The target was the DNA-binding domain subfamily member of bacterial 6-O-methylguanine DNA methyltransferase with this sequence: MQNEPDIDHRIWQVVALIPEGKVATYGDIAQQAGMPGAARRVGLALKRLPKETTIPWHRIINAQGRISFPKGSASKYTQQERLEAEGVRFKTNGTLEIKRYRAFQ

The starting design was a 67-residue minibinder: QFNFSKSGKFKVEIPSGVFTSDSKGEDDDVEFLFKVLEEAEKQGFSKEESEEIIEEVDKQIDELKKQ

Predicted complex (target, then binder):
Amino acid sequence: MQNEPDIDHRIWQVVALIPEGKVATYGDIAQQAGMPGAARRVGLALKRLPKETTIPWHRIINAQGRISFPKGSASKYTQQERLEAEGVRFKTNGTLEIKRYRAFQ
Amino acid sequence: QFNFSKSGKFKVEIPSGVFTSDSKGEDDDVEFLFKVLEEAEKQGFSKEESEEIIEEVDKQIDELKKQ
């Protein structure tokens, strides 16, 4: 019987596969982890990451190409800065072209 | 919007209309969870308390979607 830590680690392992300069949606991660439809669970697993993690949580965006952190949060700023440093471009409306950067095809 | 209690039982009222039946429901779920976490941090809850709040919110979302 699987428990919460095993599920978190499964999700984290999938996230670790996203290459630099690429992104995935929460739904992409859920599907790759064998849990289609579990995007909310992916979001929870990311919030449970240790503070000094090397898991590339910043490479996960929503299905509309947007960052999910609230406006003004430090995490939103950090995520956008890291993605831009990796060569990902955001439009002026705050979205990125998912099909250009999508990791899992 | 959010009523957090330190008595060990958290009551979170989810505003009506936050969850719609359209194809954006998964994105709305994640965005709401992140908003709840940001609010809990602003109110001074510990990491452990915030995890309890999120678990309760997660259960409430599941209950709303069962119907």

The site combined helical target residues, including Y26, A39, R40, G43, L44 and K47, with loop residues such as N62, A63, S68, F69 and P70. The binder's first helix lay across it, placing D27 against target N62 and A63, L33 against R40, and F34 among Y26, G43, K47, S68 and F69. Binder D29, together with D58 and D62 of the second helix, formed salt bridges with target R40.

All structures and outcomes here were computed, and none was measured in an experiment. Each variant was made from the working design, the best one so far, and compared with it.

## Variant 1: K24, V30 and D58

The swaps K24→I, V30→S and D58→R together came out far behind in the prediction. Binder V30 had rested against target Y26, D58 had paired with R40, and K24 had only grazed Q64. The variant could not be placed reliably on the target. An arginine facing R40 might have been repelled, and serine offered Y26 less nonpolar surface, but neither effect was tested alone.

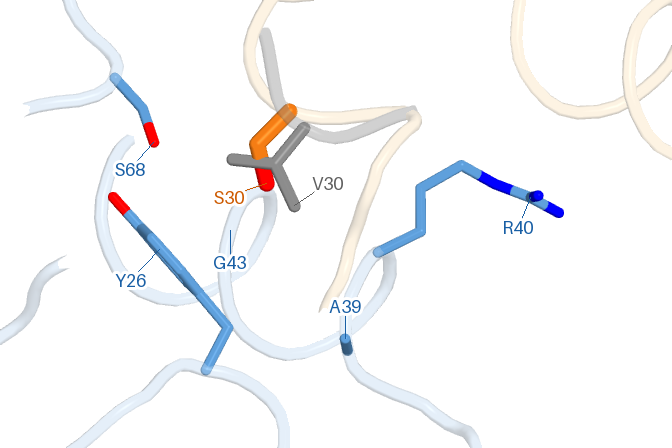
V30→S laid onto the earlier pose near target Y26, A39 and R40, with the old side chain gray, the new one orange and target residues blue. These views use one predicted model apiece and draw its polar contacts as dashes; the text counts only contacts that most of the models share.

## Variant 2: K9

K9→I, in a binder loop, left the prediction about level. Neither side chain made lasting contact with the target. Elsewhere, binder L33 picked up target L44 without apparent benefit, and the swap was not kept.

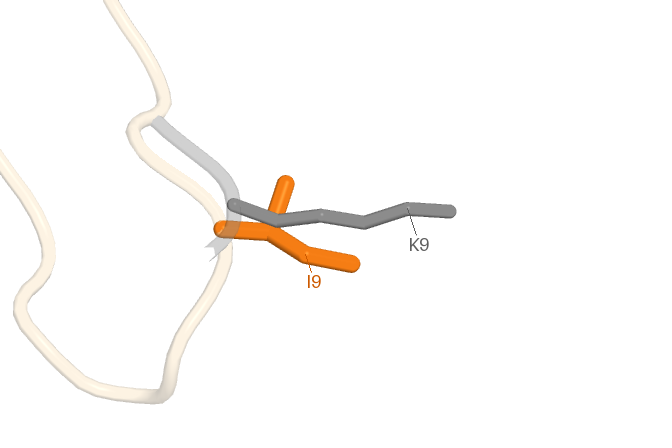
K9→I, with no target residue near enough to draw.

## Variant 3: E26, E31, L33 and F34

Combining E26→A, E31→N, L33→N and F34→L put the variant far behind, and its modelled position was uncertain. In the working design, E26 had met target A39, E31 had skimmed S68, L33 had leaned on R40, and F34 had reached from Y26 and G43 to F69. A polar asparagine at 33 and a smaller leucine at 34 plausibly weakened the helix's nonpolar face.

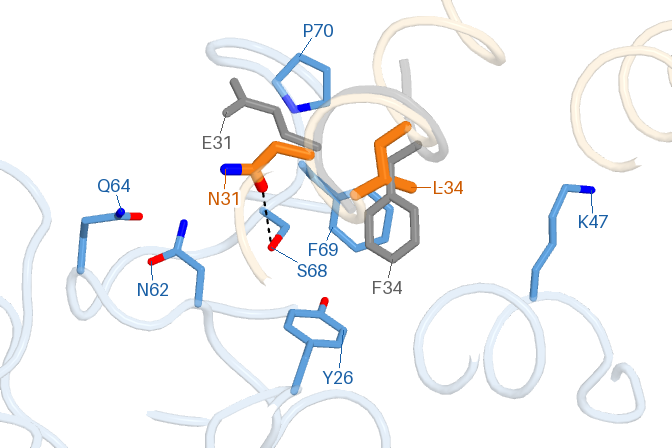
F34→L and E31→N, with target Y26, K47, S68 and F69.

## Variant 4: L33

On its own, L33→K fell far behind in the prediction. The binder's leucine had packed against target R40, whereas the lysine version found no dependable pose. The likely reason was that a positive charge had replaced a hydrophobic group directly beside a positive target residue.

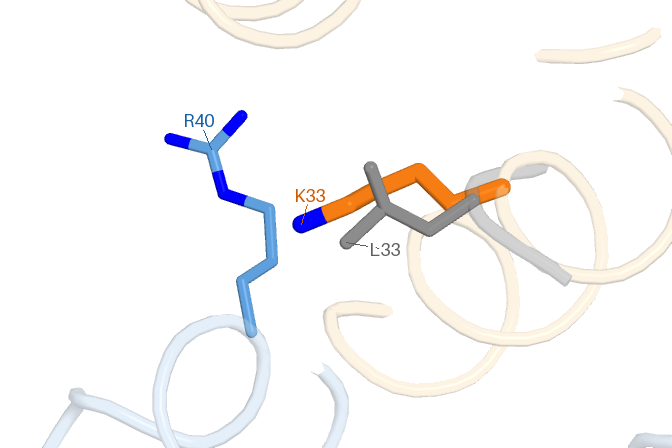
L33→K beside target R40.

## Variant 5: E51

With E51→F in the second helix, the variant finished roughly even with the working design. The glutamate had no regular partner, while the phenylalanine lay against target K47 and R48, and binder I54 reached target L44. The extra contact brought no predicted advantage, so E51 stayed.

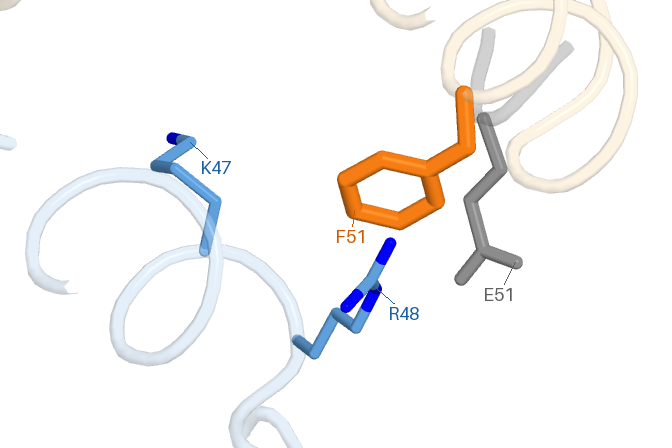
E51→F with target K47 and R48.

## Variant 6: E26, F34, V36 and I61

The prediction placed E26→Y, F34→L, V36→I and I61→Y far behind. Binder E26 had touched target A39, I61 had lain along R40, and V36 had been outside the interface. No trustworthy pose emerged to show what replaced those contacts. Loss of the F34 ring was shared with variant 3, which made it a suspect, although the bulky tyrosines could also have interfered.

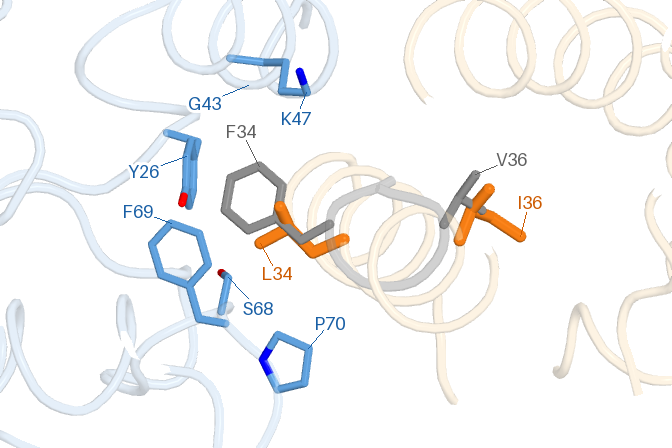
F34→L and V36→I, with target Y26, G43, K47 and F69.

## Variant 7: D27

D27→L came out about level and was not adopted. The aspartate had packed against target N62 and A63 and hydrogen-bonded to the A63 backbone, none of which leucine maintained. Binder E26 also left target A39, and E38 left S73. Meanwhile, binder D28 met target N62, E31 met S68, and E51 paired with R48, so new contacts may have offset the losses.

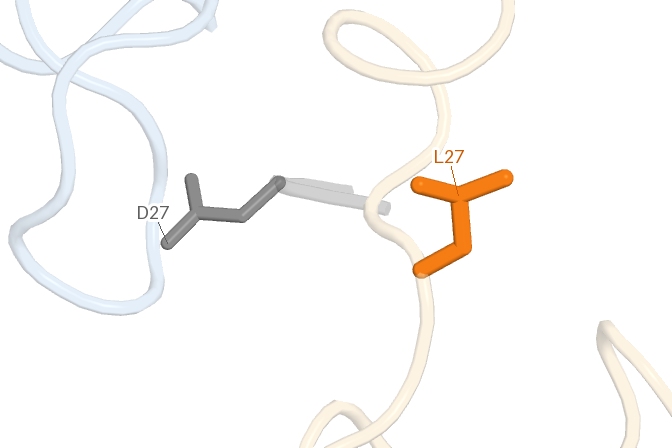
D27→L, with the old binder laid onto the new pose and no target residue close enough to draw.

## Variant 8: V18

The loop swap V18→E came out ahead in the prediction and entered the working design. Neither residue engaged the target steadily. Elsewhere, binder L33 shifted from target R40 to L44, E38 exchanged packing against S73 for a hydrogen bond, and E51 formed a salt bridge with R48. Added negative charge may have suited this basic site, but no direct contact explained the gain.

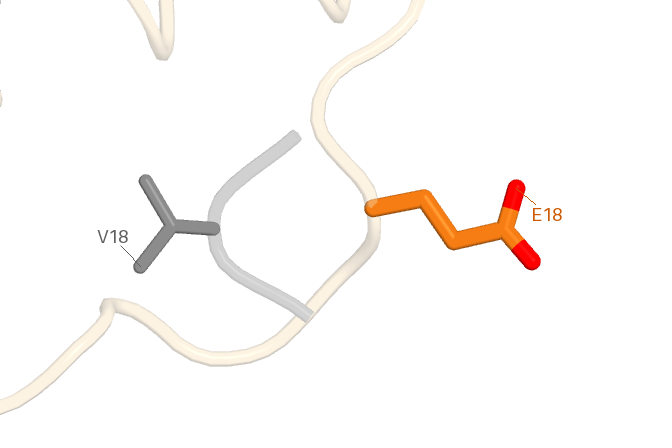
V18→E, with the old binder overlaid on the new pose and no target residue within drawing range.

## Variant 9: S21, S23, E26 and L33

Together, S21→N, S23→E, E26→Q and L33→I moved ahead in the prediction. Binder E23 settled against target A63, which serine had only brushed. Q26 kept the contact with target A39, added G37, and hydrogen-bonded to the A39 backbone, an interaction suited to an amide that can both donate and accept.

Binder I33 packed against target R40 and L44, where leucine had met G43 and L44. Position 21 stayed clear of the interface, and binder E38 lost its hydrogen bond to target S73. All four swaps were carried forward, with their separate contributions unknown.

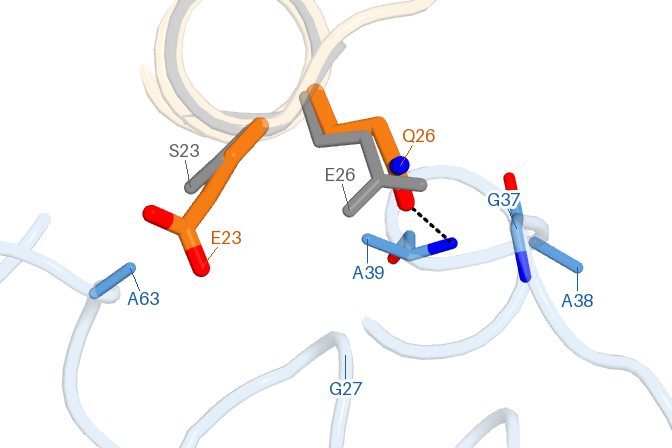
E26→Q and S23→E, with target G37, A39 and A63.

## Variant 10: E23, D27, F34 and K65

A variant carrying E23→T, D27→E, F34→L and K65→N ended far behind the working design. Binder L34 still reached target K47, S68 and F69 but no longer Y26 or G43, and T23 gave up A63. Binder V30 and I54 also lost target A39 and L44, respectively.

Other changes looked harmless or useful: binder E27 preserved the A63 backbone bond, N65 removed a positive charge near target R40, and Q26 gained hydrogen bonds to the target backbone. Suspicion therefore fell again on the reduced packing at 34.

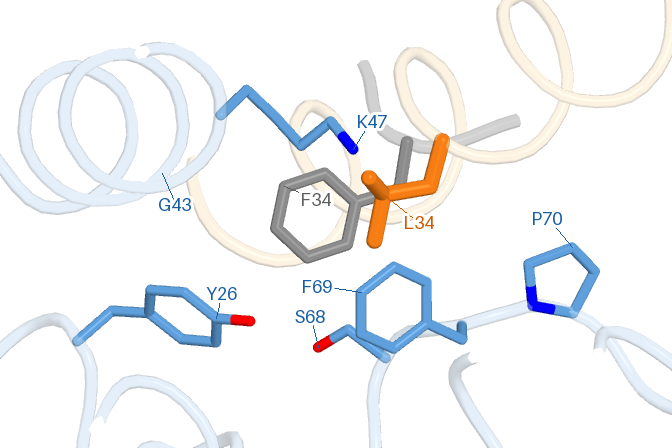
F34→L among target Y26, G43, K47, S68 and F69.

## Variant 11: E23, Q26, I33 and Q43

E23→A, Q26→Y, I33→L and Q43→E trailed far behind in the prediction. Binder positions 23 and 26 disengaged from target A63, G37 and A39, and the unchanged D27 let go of N62 and A63, so the backbone hydrogen bonds at this end of the helix disappeared. Binder L33 only skimmed target R40, G43 and L44, while position 43 remained out of contact. Since leucine had served at 33 before, the swaps at 23 and 26 seemed the likelier causes.

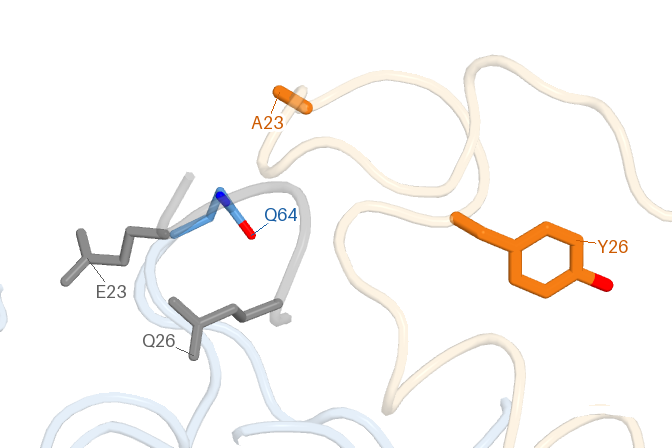
Q26→Y and E23→A near target Q64, with the old binder laid onto the new pose.

## Variant 12: F34

The single swap F34→K came out far behind. Lysine hydrogen-bonded to target Y26 but reproduced none of the ring's packing against Y26, G43, K47, S68 and F69. Binder K35 and E38 also parted from target P70. This isolated position 34 and suggested that a slender, charged chain could not stand in for a broad aromatic surface, even with a new polar bond.

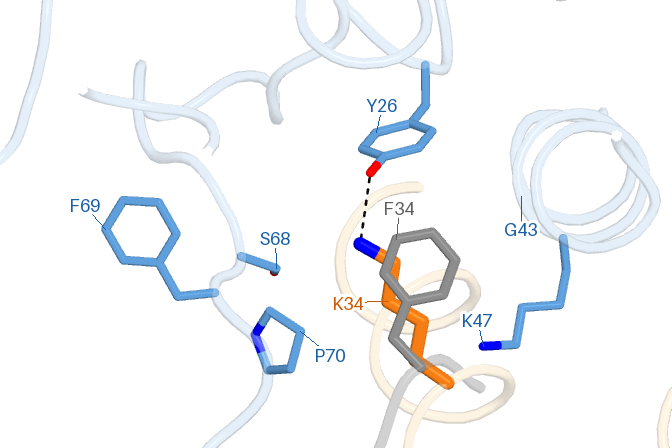
F34→K with target Y26, G43, K47, S68, F69 and P70.

## Variant 13: D58, I61 and K65

Changing the second helix by D58→V, I61→Y and K65→R left the variant behind in the prediction. The salt bridge from binder D58 and the packing from I61, both to target R40, gave way to glancing contacts, and binder D29 lost its R40 salt bridge too. R65 retained the positive charge and hardly reached the target. The setback probably reflected a looser hold on R40.

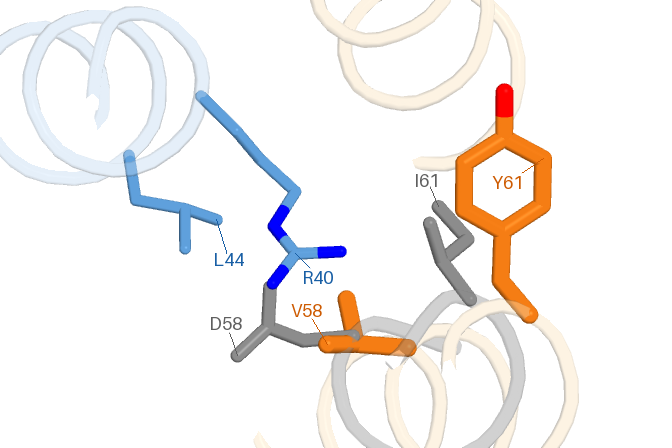
D58→V and I61→Y, with target R40 and L44.

## Variant 14: E23, E31, E38 and I54

The set E23→L, E31→L, E38→M and I54→V came out behind. Binder L31 gained target P70, M38 stayed against it, and F34 now reached it as well, while D28 and V30 engaged S68. However, binder L23 lost target A63, Q26 lost its packing against G37 and A39, D27 left N62, and the shorter V54 scarcely reached L44. More contact around the proline apparently did not repay those losses.

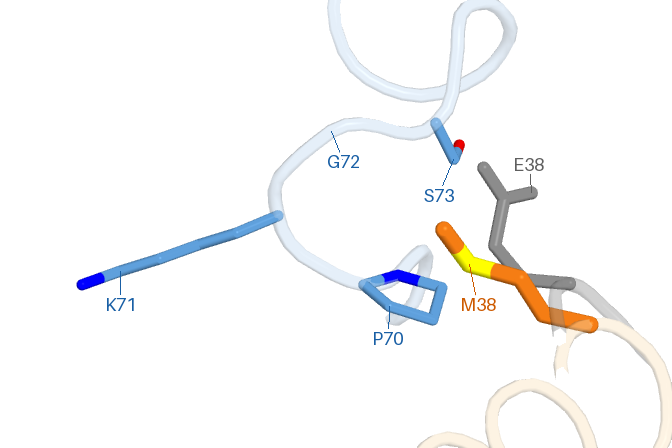
E38→M beside target P70, K71, G72 and S73.

## Variant 15: G8

G8→A made no appreciable difference to the prediction. This binder loop position had no persistent target contact with or without the added methyl group, and the working design kept its glycine.

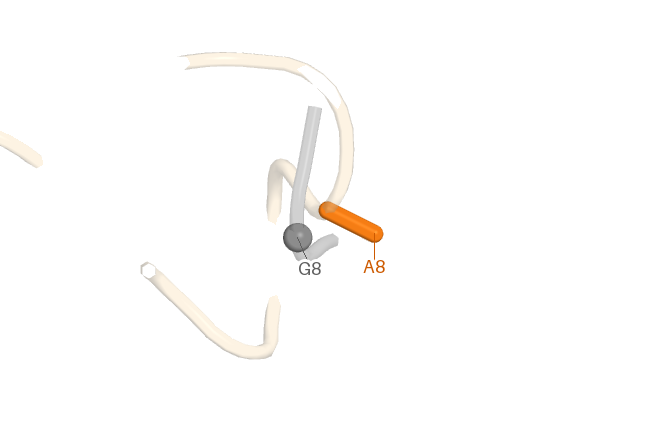
G8→A, with no target residue close enough to show.

## Variant 16: D28, E38 and A40

With D28→R, E38→D and A40→L, the variant came out ahead and became the working design. Binder D38 rested against target P70 as glutamate had, and binder positions 28 and 40 had no stable target partners before or after. The contacts did not account for the improvement, though an effect on the binder's own fold was possible.

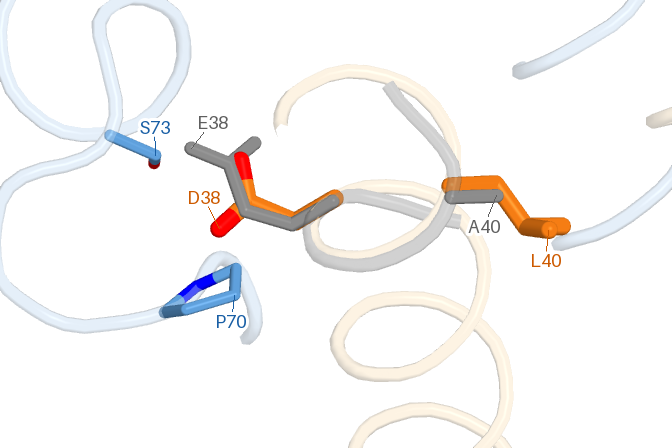
E38→D and A40→L, with target P70 and S73.

## Variant 17: D27, I54 and K65

D27→H, I54→Y and K65→R landed far behind in the prediction. Binder D27 had held target N62 and A63, I54 had packed against L44, and K65 had sat near R40. The new complex was too uncertain to interpret. Because D27→L had been tolerated in an earlier design, losing the aspartate was not a sufficient explanation, and poor accommodation of the new rings may have contributed.

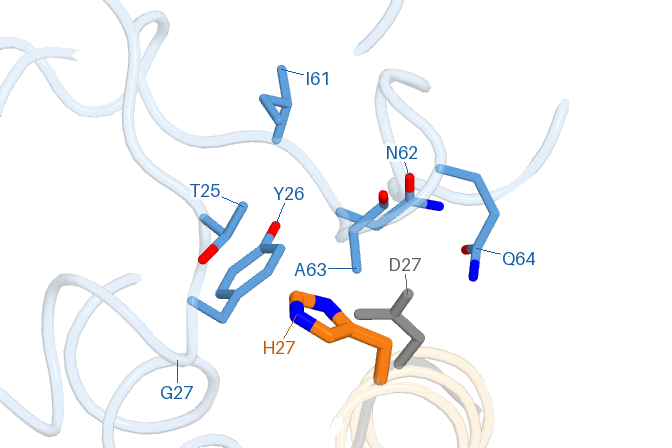
D27→H with target Y26, N62, A63 and Q64.

## Variant 18: V30, F34 and L37

The prediction put V30→M, F34→I and L37→V behind the working design. The longer M30 added target R40 and G43 to its contacts with Y26 and A39. Binder I34 met target G43, L44 and K47 but lost Y26, S68 and F69, while V37 fell short of the packing that leucine had made against K47. Binder D38 traded target P70 for a salt bridge with K47, and D58 left L44. All three swaps preserved hydrophobic character, which suggested that shape mattered too.

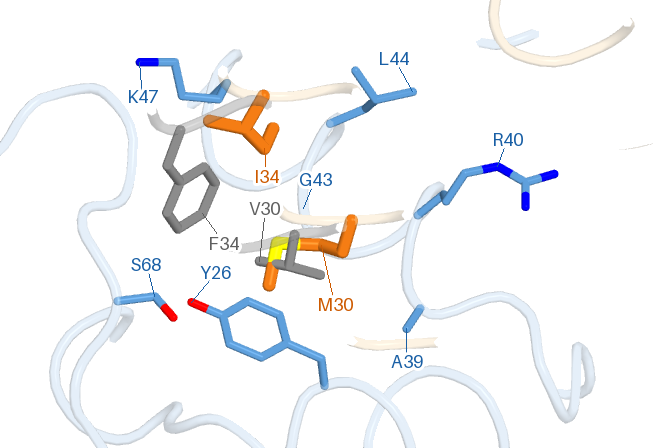
F34→I and V30→M, with target Y26, R40, G43, L44 and K47.

## The resulting design

Variant 16 was the best overall, far ahead of the start in the prediction and with a confidently modelled interface. It carried V18→E, S21→N, S23→E, E26→Q, D28→R, L33→I, E38→D and A40→L.

Its sequence was: QFNFSKSGKFKVEIPSGEFTNDEKGQDRDVEFIFKVLDELEKQGFSKEESEEIIEEVDKQIDELKKQ

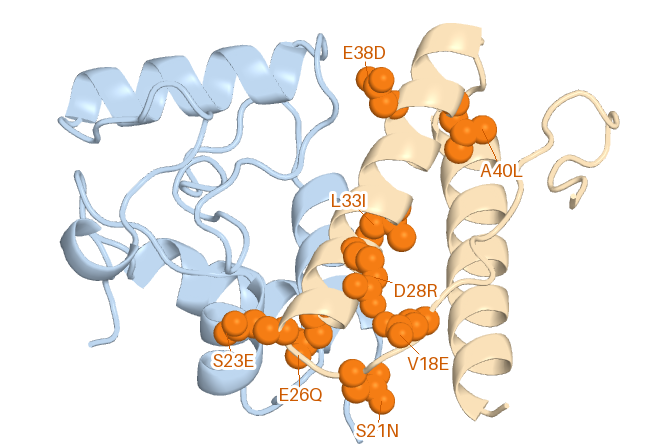
The whole final complex, with the target pale blue, the binder pale orange and side chains that differ from the start as orange spheres.

## What the target wanted

The predictions favored a nonpolar helix face built from binder V30, I33, F34 and L37. Phenylalanine at 34 spanned the target's helical residues and its S68 and F69 loop, and every variant that replaced it fell behind, although only lysine was tested alone. Position 33 accepted leucine or isoleucine beside target R40 and L44.

Around that face, the favored designs surrounded target R40 with acidic D29, D58 and D62 and hydrophobic I61, while I54 covered target L44. Near the start of the first helix, polar E23, Q26 and D27 met target A39 and A63, with Q26 and D27 bonding to the backbone, although D27 had proved replaceable in the starting design.

The predictions argued against lysine at 33 or 34 and, less directly, against giving up the aromatic ring, stripping the partners of target R40, or loosening the start of the first helix. Extra hydrophobic contact at the edges of the site was not enough to put a variant ahead.